The starting design is a 113-residue nanobody (VHH) modelled against a DUF721 domain-containing protein from Nitrospirota, of which the sequence shown may be a single domain. All structures here are computed, and every gain or loss in binding is a prediction rather than a measurement.

Target sequence: MKTSLRVNSSDIPLNVFTQEYIANVLFGIVRSFGPDAKEINLIIDAGILSIGTDRGPLKLRKDFSRQLIHNTIKGMLSPLKGVLWLENITISSRKTHKQAAVGDRK

Starting nanobody sequence: DVQLVESGGGLVQPGGSLRLSCAASESISSRDFMAWYRQGPGEQRELVAVIMPGDQIAYADSVKGRFTISRDNAKNMVYLLMSNLRPEDTAVYYCNRVHYDPWGQGTQVTVSS

A model of the two together, with the target as the first chain:
């Protein structure tokens, strides 16, 4: 899985573990509200959360669900090096076409 | 750094339409979030529409159903089709990569009888 992250106009470098961790969290969130997705894009801008997927936008009708997702994202990102404050966030996570590791086949 | 130049603004009557264009000085990644913002007189800049990777789109509630964002990656262009314009849509419109520092000069849209 691949993840890219921007916080407050800065690209945040992510190692492979962190890219996969963030992706698994996002895919778990989306699966809780609807069909499985292969690509998830998230934006927080001026406190407004929007989530797009390859299966359509994620509709969040309840304040609890919106708060839950918003706080999950901020809690997950707050320990990252180079993240000083969390105001403006974009995350893009996708399942890669790269297949099972070599040792998993045969 | 990518420079973005907005164009296509003008004076239009209520109920009219305009198509704004945003030209990038160099290639924009298909993984970038591209957006239109607007700023009315004495107001703060607000997000109007965003196009995300995979052409996933979100709009501000005030413009849903009236505005359409699109992009042409081959031409490094982003568009905002505005229809059924209202006086409240009067603003300077800016195109930007979401949460990047450089802002262009914008393009003025004035909706007036």
């Amino acid at each position: 899985m691949k993840t890219s992250l921007r916080v407050n106009s800065s690209d945040i470098p992510l190692n492979v573990f962190t890219q996969e961790y963030i992706a698994n969290v996002l895919f778990g969130i989306v699966r809780s509200f609807g069909p499985d997705a292969k690509e998830i894009n998230l934006i927080i801008d001026a406190g407004i959360l929007s989530i797009g997927t390859d299966r359509g936008p994620l509709k969040l009708r309840k304040d609890f669900s919106r708060q839950l997702i918003h706080n999950t994202i901020k809690g997950m990102l707050s320990p990252l090096k180079g993240v000083l404050w969390l105001e403006n966030i974009t995350i893009s996570s996708r399942k890669t076409h790269k297949q099972a590791a070599v040792g998993d086949r045969k | 750094d990518v420079q973005l130049v907005e164009s296509g603004g003008g004076l239009v009557q209520p109920g009219g339409s305009l198509r704004l264009s945003c030209a990038a000085s160099e290639s924009i990644s298909s993984r970038d979030f591209m957006a239109w913002y607007r700023q009315g007189p004495g107001e703060q800049r607000e997000l109007v529409a965003v196009i995300m990777p995979g052409d996933q789109i979100a709009y501000a509630d005030s413009v849903k159903g009236r505005f359409t964002i699109s992009r042409d990656n081959a031409k490094n262009m982003v568009y905002l089709l505005m229809s059924n314009l209202r006086p409240e849509d009067t603003a300077v419109y800016y195109c930007n990569r979401v949460h990047y520092d450089p802002w262009g000069q914008g393009t003025q849209v004035t909706v007036s009888s």

Residues are numbered sequentially along each chain, not by an antibody scheme. The nanobody lies mainly across the target's β-strands. In CDR1, Arg31 forms a salt bridge with target Glu39 and a hydrogen bond to Ser92, close to the like-charged Arg94, while Phe33 rests on target Asn41, Ile43 and Thr90. Framework residues Tyr37 and Leu47 meet target Asp45. In CDR2, Val50 touches target Ile43, and Met52, Pro53 and Gln56 gather around target Asn41. CDR3 places Val98 against target Ile43 and Thr90, and residues 99 to 101 toward target Arg6 and Ser9. Each step makes one mutation in the nanobody and is compared with the running best, initially this design.

Step 1, Gln56→Asn in CDR2, is predicted to be beneficial. The glutamine hydrogen-bonds to target Asn41 and the backbone of Thr53, and lies against Gly52 and Thr53. Asparagine, a methylene shorter, gives up Asn41 but keeps the backbone bond and sits against target Gly52 and Pro57. Elsewhere, binder Phe33 gains contact with target Leu42 and binder Met52 with target Ser50, while Arg31 loses its bond to Ser92. The shorter amide probably fits better where this strand turns into a loop. The mutation is carried forward.

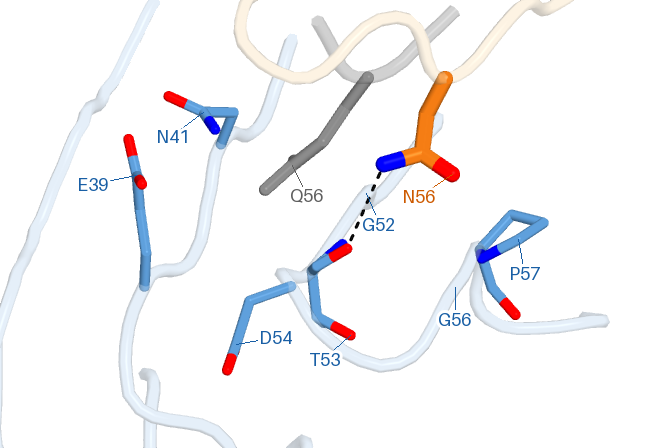
Gln56→Asn near target Asn41, Gly52, Thr53 and Pro57, with the old side chain in gray, the new one in orange and target residues in blue. Here and below, any dashes link polar atoms that lie close in one sampled model; a bond that most other predictions lack is treated as absent in the text.

Step 2 makes Val98→Tyr in CDR3, and the design is predicted to bind far worse. Valine rests against target Ile43, a hydrophobic strand residue in the middle of the interface. With tyrosine, the complex cannot be modelled with confidence, so no new contacts can be assigned. A plausible reading is that the space suits a small branched side chain and cannot take an aromatic ring. Val98 stays.

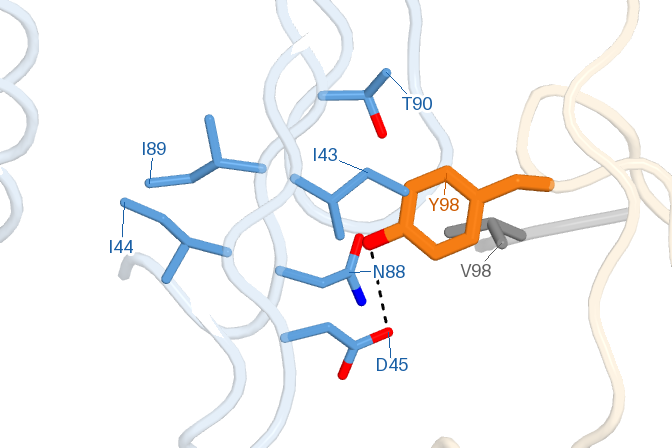
Val98→Tyr, shown with target Ile43, Asp45, Asn88 and Thr90.

With Gly54→Tyr in CDR2, step 3, predicted affinity is higher. Glycine makes no lasting contact with the target, whereas tyrosine hydrogen-bonds to target Glu39 and lies against Glu39, Thr53 and Asp54. Binder Val50 also regains target Ile43, although the Met52 contact with Ser50, the Pro53 backbone bond to Asn41 and the Tyr100 bond to Arg6 are lost. The gain likely comes from covering target surface that glycine leaves bare. Tyr54 joins Asn56 in the running best.

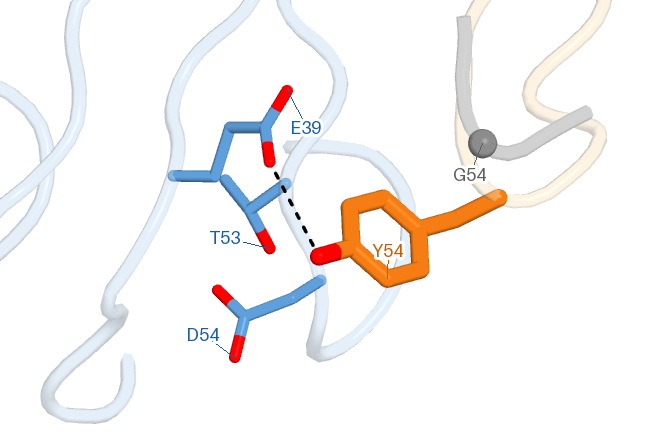
Gly54→Tyr beside target Glu39, Thr53 and Asp54.

Step 4, His99→Ser in CDR3, is predicted to be neutral. Histidine hydrogen-bonds to target Asp45 and touches Asn88 and Ile89, while its backbone bonds to Arg6 and Ser9. Serine retains only the backbone bond to Arg6. The contacts do not explain why so much can be shed at no apparent cost. The running best keeps His99.

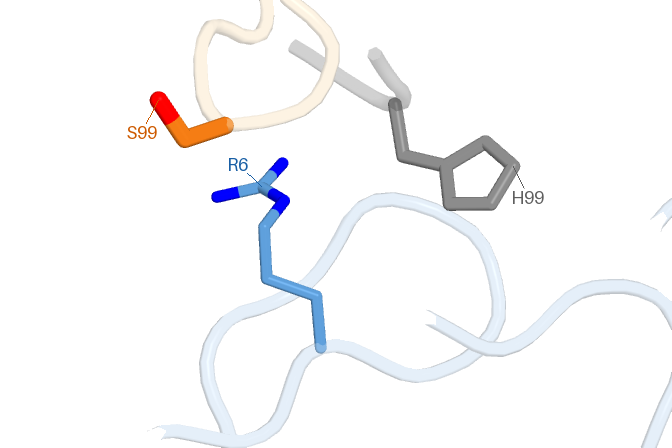
His99→Ser near target Arg6, with the old binder superimposed on the new pose.

In step 5, Asn56→Asp in CDR2 is predicted to be deleterious. Aspartate has nearly the shape of asparagine and makes the same contacts, lying against target Gly52 and Pro57 and bonding to the Thr53 backbone. The difference is therefore more likely chemical than steric. A carboxylate is costly to remove from water, and none of these partners offers a compensating positive charge. Asn56 is retained.

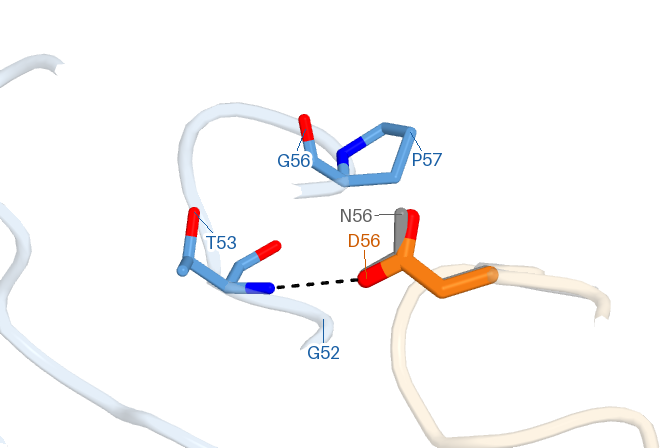
Asn56→Asp among target Gly52, Thr53, Gly56 and Pro57.

Step 6 puts Asn56→Leu at the same position, and predicted affinity is far lower. The asparagine's bond to the backbone of target Thr53 is one that a leucine side chain cannot make, and the mutant yields no reliable model of the complex. Leucine is only modestly larger, which suggests that the site needs polarity as well as fit, though no specific clash or lost contact can be established. The mutation is discarded.

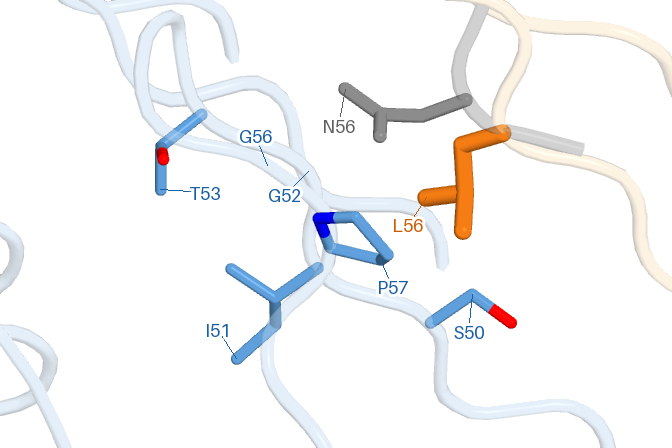
Asn56→Leu, shown with target Ser50, Gly52, Thr53 and Pro57.

After Tyr100→Arg in CDR3, step 7, the design is predicted to bind far better. Tyrosine by now only leans against target Arg6. Arginine keeps that contact and extends to form a salt bridge with target Asp11, in a nearby loop, and binder His99 gains a hydrogen bond to target Asn88. The change brings two positive charges together, but arginine side chains can lie alongside one another, particularly with a carboxylate close by. The new salt bridge appears to outweigh any repulsion. Arg100 is carried forward with Tyr54 and Asn56.

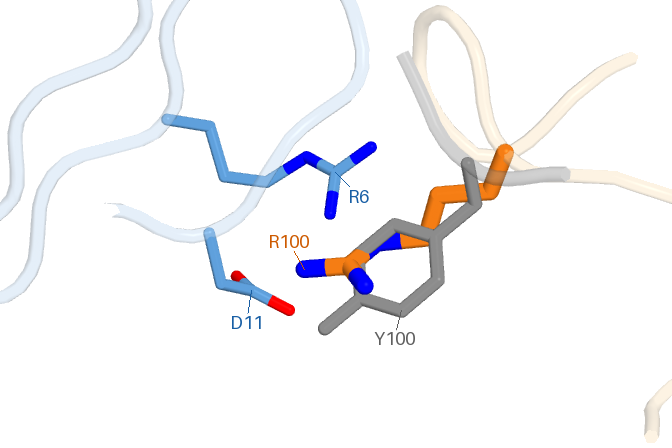
Tyr100→Arg with target Arg6 and Asp11.

Step 8, Pro53→His in CDR2, is predicted to bind worse. Proline sits against target Asn41; histidine leaves that contact and hydrogen-bonds to target Glu39 instead. The new bond evidently does not pay for the exchange. Proline is compact and restricts the backbone, so replacing it may disturb both the local fit and the shape of the loop. Pro53 remains.

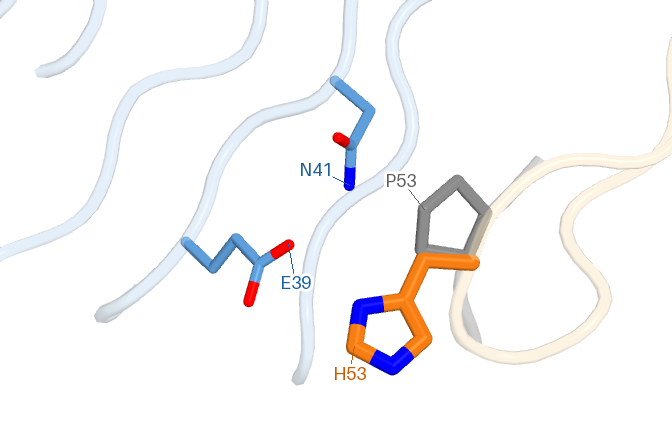
Pro53→His near target Glu39 and Asn41.

Step 9, Val98→Trp in CDR3, is predicted to be strongly deleterious. The valine that touches target Ile43 gives way to the largest side chain available, and, as with tyrosine, no dependable pose emerges. That both aromatics behave this way supports the inference that room over Ile43 is limited, and that added hydrophobic bulk is no help here. The running best is unchanged.

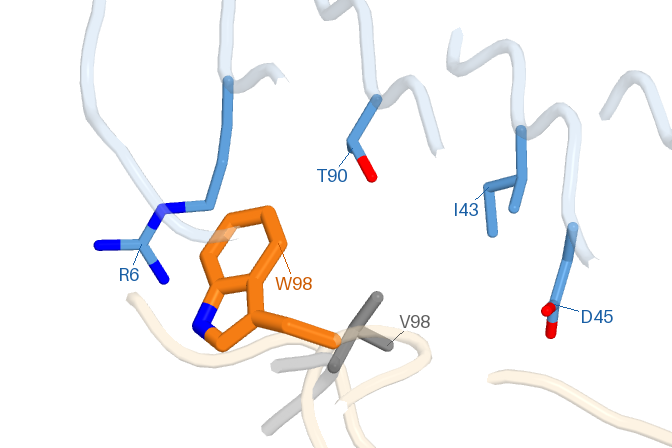
Val98→Trp, shown with target Arg6, Ile43, Asp45 and Thr90.

For Tyr54→Phe in CDR2, step 10, predicted affinity is essentially unchanged. Removing the hydroxyl removes the hydrogen bond to target Glu39, but the ring still lies against Glu39 and Asp54 and also touches target Thr53. This suggests that the bond adds little, as is common for exposed groups that water can satisfy equally well. With no clear gain, Tyr54 stays.

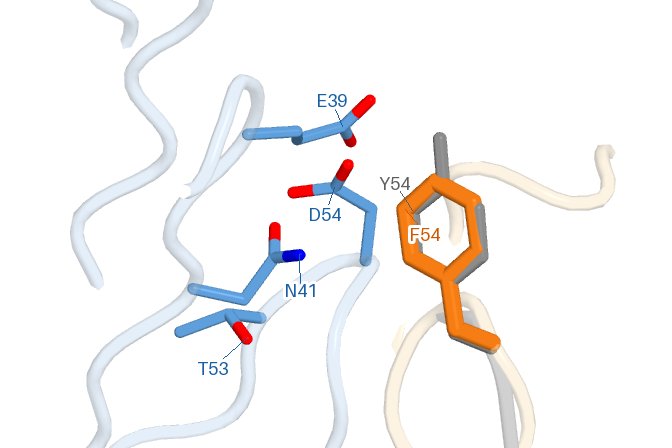
Tyr54→Phe beside target Glu39, Asn41, Thr53 and Asp54.

Step 11, Tyr59→Leu at the end of CDR2, is predicted to be neutral. Both side chains only graze target Ile48, so the position seems to lie at the margin of the interface. Binder His99 loses its hydrogen bond to target Asn88 without evident penalty. The mutation is not adopted.

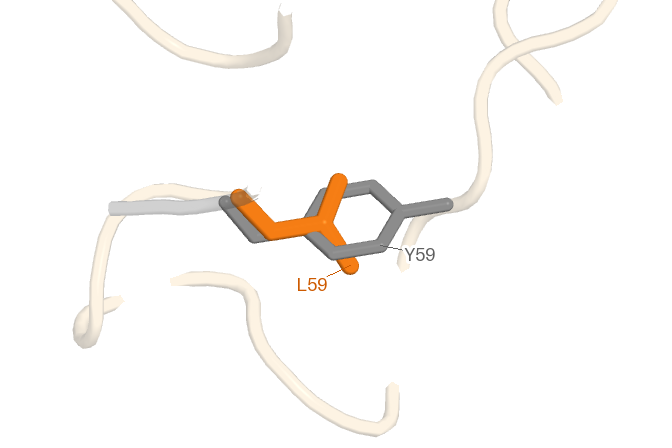
Tyr59→Leu, with no target residue near enough to be drawn.

Step 12 repeats His99→Ser, now with Arg100 present, and the design is predicted to bind worse. Here histidine hydrogen-bonds to target Asp45 and Asn88 and lies against Ser9 and Asn88. Serine makes only backbone bonds, to target Arg6 and Ser9, and binder Tyr37 loses its own bond to Asp45. The contrast with step 4 may arise because Asp45 now loses both hydrogen-bonding partners, or because histidine matters more in the loop as arranged around Arg100. A mutation that is neutral in one background need not be so in another. His99 is kept.

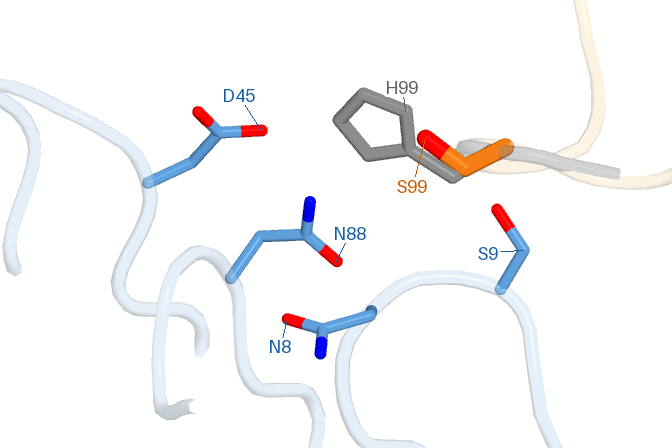
His99→Ser near target Asn8, Ser9, Asp45 and Asn88.

Asn56→Asp returns in step 13, also with Arg100 present, and predicted affinity is again lower. Aspartate once more preserves the contacts with target Gly52, Pro57 and the Thr53 backbone, although binder Phe33 now loses touch with target Ile43. The same result in both backgrounds strengthens the inference that negative charge is unwelcome at this site. Asn56 stays.

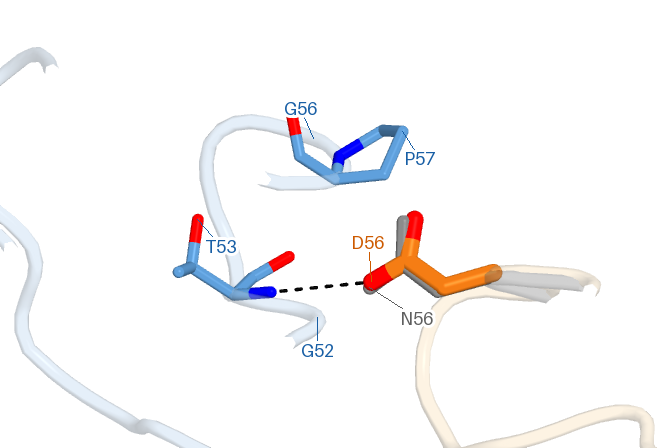
Asn56→Asp in the Arg100 background, with target Gly52, Thr53, Gly56 and Pro57.

Step 14, Tyr54→Leu, is predicted to bind about as well as the running best. Leucine cannot hydrogen-bond to target Glu39 but still covers Glu39 and Asp54; elsewhere, the bond from binder His99 to target Asn88 drops out. An aromatic ring thus seems no more necessary here than the hydroxyl. Tyrosine is retained.

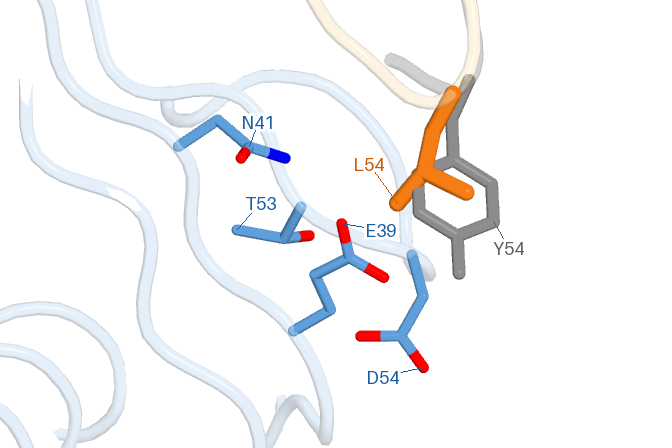
Tyr54→Leu beside target Glu39, Asn41, Thr53 and Asp54.

In step 15, Asn56→Gln restores the starting residue and is predicted to be deleterious. Glutamine touches target Gly52, Gly56 and Pro57 but lacks asparagine's hydrogen bond to the Thr53 backbone. Since glutamine makes that bond in the starting design and is still the less favored residue, the bond alone is unlikely to be the explanation. The extra length probably fits this corner less well. The reversion is discarded.

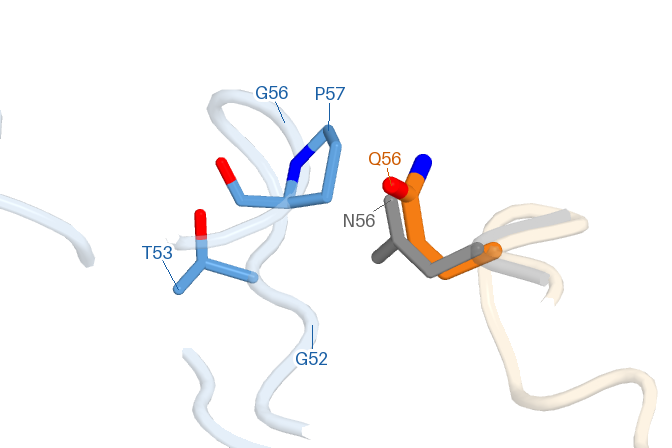
Asn56→Gln among target Gly52, Thr53, Gly56 and Pro57.

Step 16, Tyr59→Arg, leaves predicted affinity about the same. Arginine, like tyrosine and leucine, makes only glancing contact with target Ile48, and the bond from binder His99 to target Asn88 is again lost. Tolerance of aromatic, aliphatic and charged side chains is what one expects of a largely exposed position. The running best keeps Tyr59.

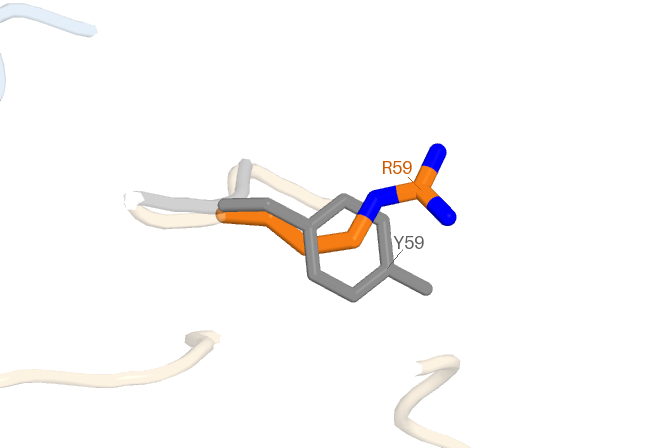
Tyr59→Arg, with no target residue close enough to appear.

Tyr54→Ile, step 17, is predicted to be neutral. Isoleucine lies against target Glu39 and Asp54 without the tyrosine's hydrogen bond. Other contacts shift in both directions: binder Arg31 bonds to target Ser92, Met52 reaches target Ile43 and the Pro53 backbone bonds to target Asn41, while binder Asn56 leaves target Pro57 and His99 loses its links to target Arg6 and Ser9. These changes appear to balance, and position 54 again seems to need only a sizeable side chain. The mutation is not kept.

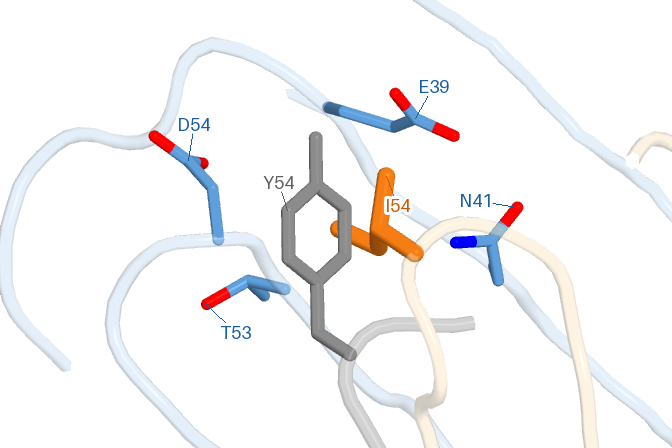
Tyr54→Ile beside target Glu39, Asn41, Thr53 and Asp54.

With Pro53→Phe, step 18, the design is predicted to bind far worse. Phenylalanine keeps proline's contact with target Asn41 and adds Glu39, but in CDR3 Arg100 loses its salt bridge with target Asp11 and His99 its bond to target Asn88. A bulky ring in place of proline may reshape CDR2 or tilt the nanobody enough to weaken the opposite end of the interface. As with histidine, reaching Glu39 from here does not compensate. Pro53 is retained.

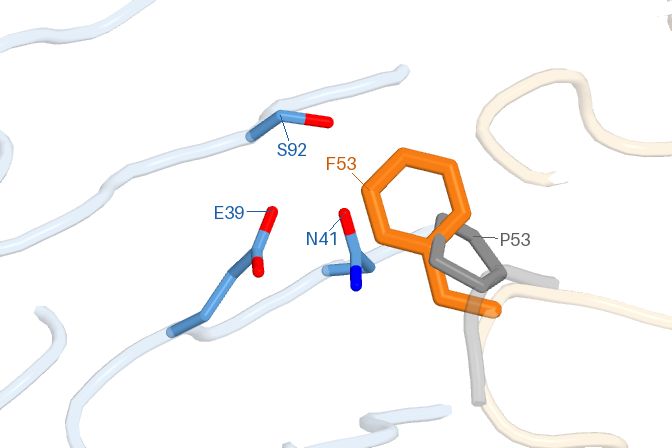
Pro53→Phe near target Glu39, Asn41 and Ser92.

The overall best is the design from step 7, which carries Gly54→Tyr, Gln56→Asn and Tyr100→Arg. It is predicted to bind far better than the starting nanobody, and its interface is modelled with confidence.

Final nanobody sequence: DVQLVESGGGLVQPGGSLRLSCAASESISSRDFMAWYRQGPGEQRELVAVIMPYDNIAYADSVKGRFTISRDNAKNMVYLLMSNLRPEDTAVYYCNRVHRDPWGQGTQVTVSS

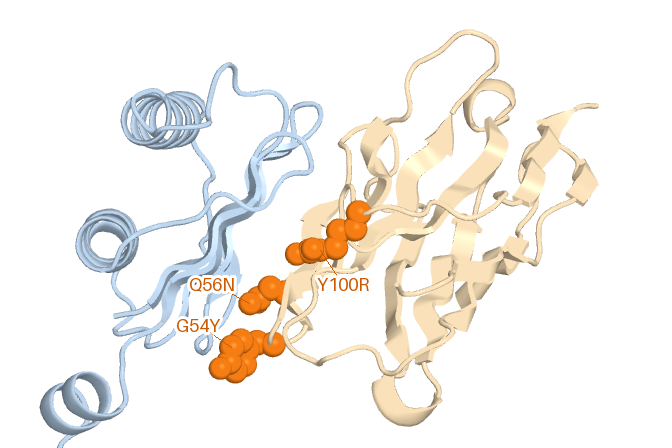
The whole final complex, with the target in pale blue, the nanobody in pale orange and the side chains that differ from the start as orange spheres.

For this target, the predictions favor a closely fitted center with side chains reaching out at either end. At the center, binder Phe33, Val50 and Val98 cover target Ile43, and Met52 and Pro53 lie against target Asn41. Arg31 pairs with target Glu39, and Tyr37 and Leu47 meet target Asp45. Among these, only positions 53 and 98 are varied, and both favor their compact residues, proline and valine, over the larger rings tried.

At the CDR3 end, the predictions favor arginine at position 100, which reaches target Asp11 despite neighboring Arg6, together with histidine at 99 to engage target Asp45. At the CDR2 end, they favor a sizeable side chain at 54 to cover target Glu39 and Asp54, with tyrosine, phenylalanine, leucine and isoleucine about equal, and a short, neutral amide at 56 against the backbone of target Thr53. Position 59 accepts each residue tried. The changes they disfavor are aromatic bulk at 53 or 98, serine at 99 once Arg100 is in place, and an acidic, aliphatic or longer side chain at 56.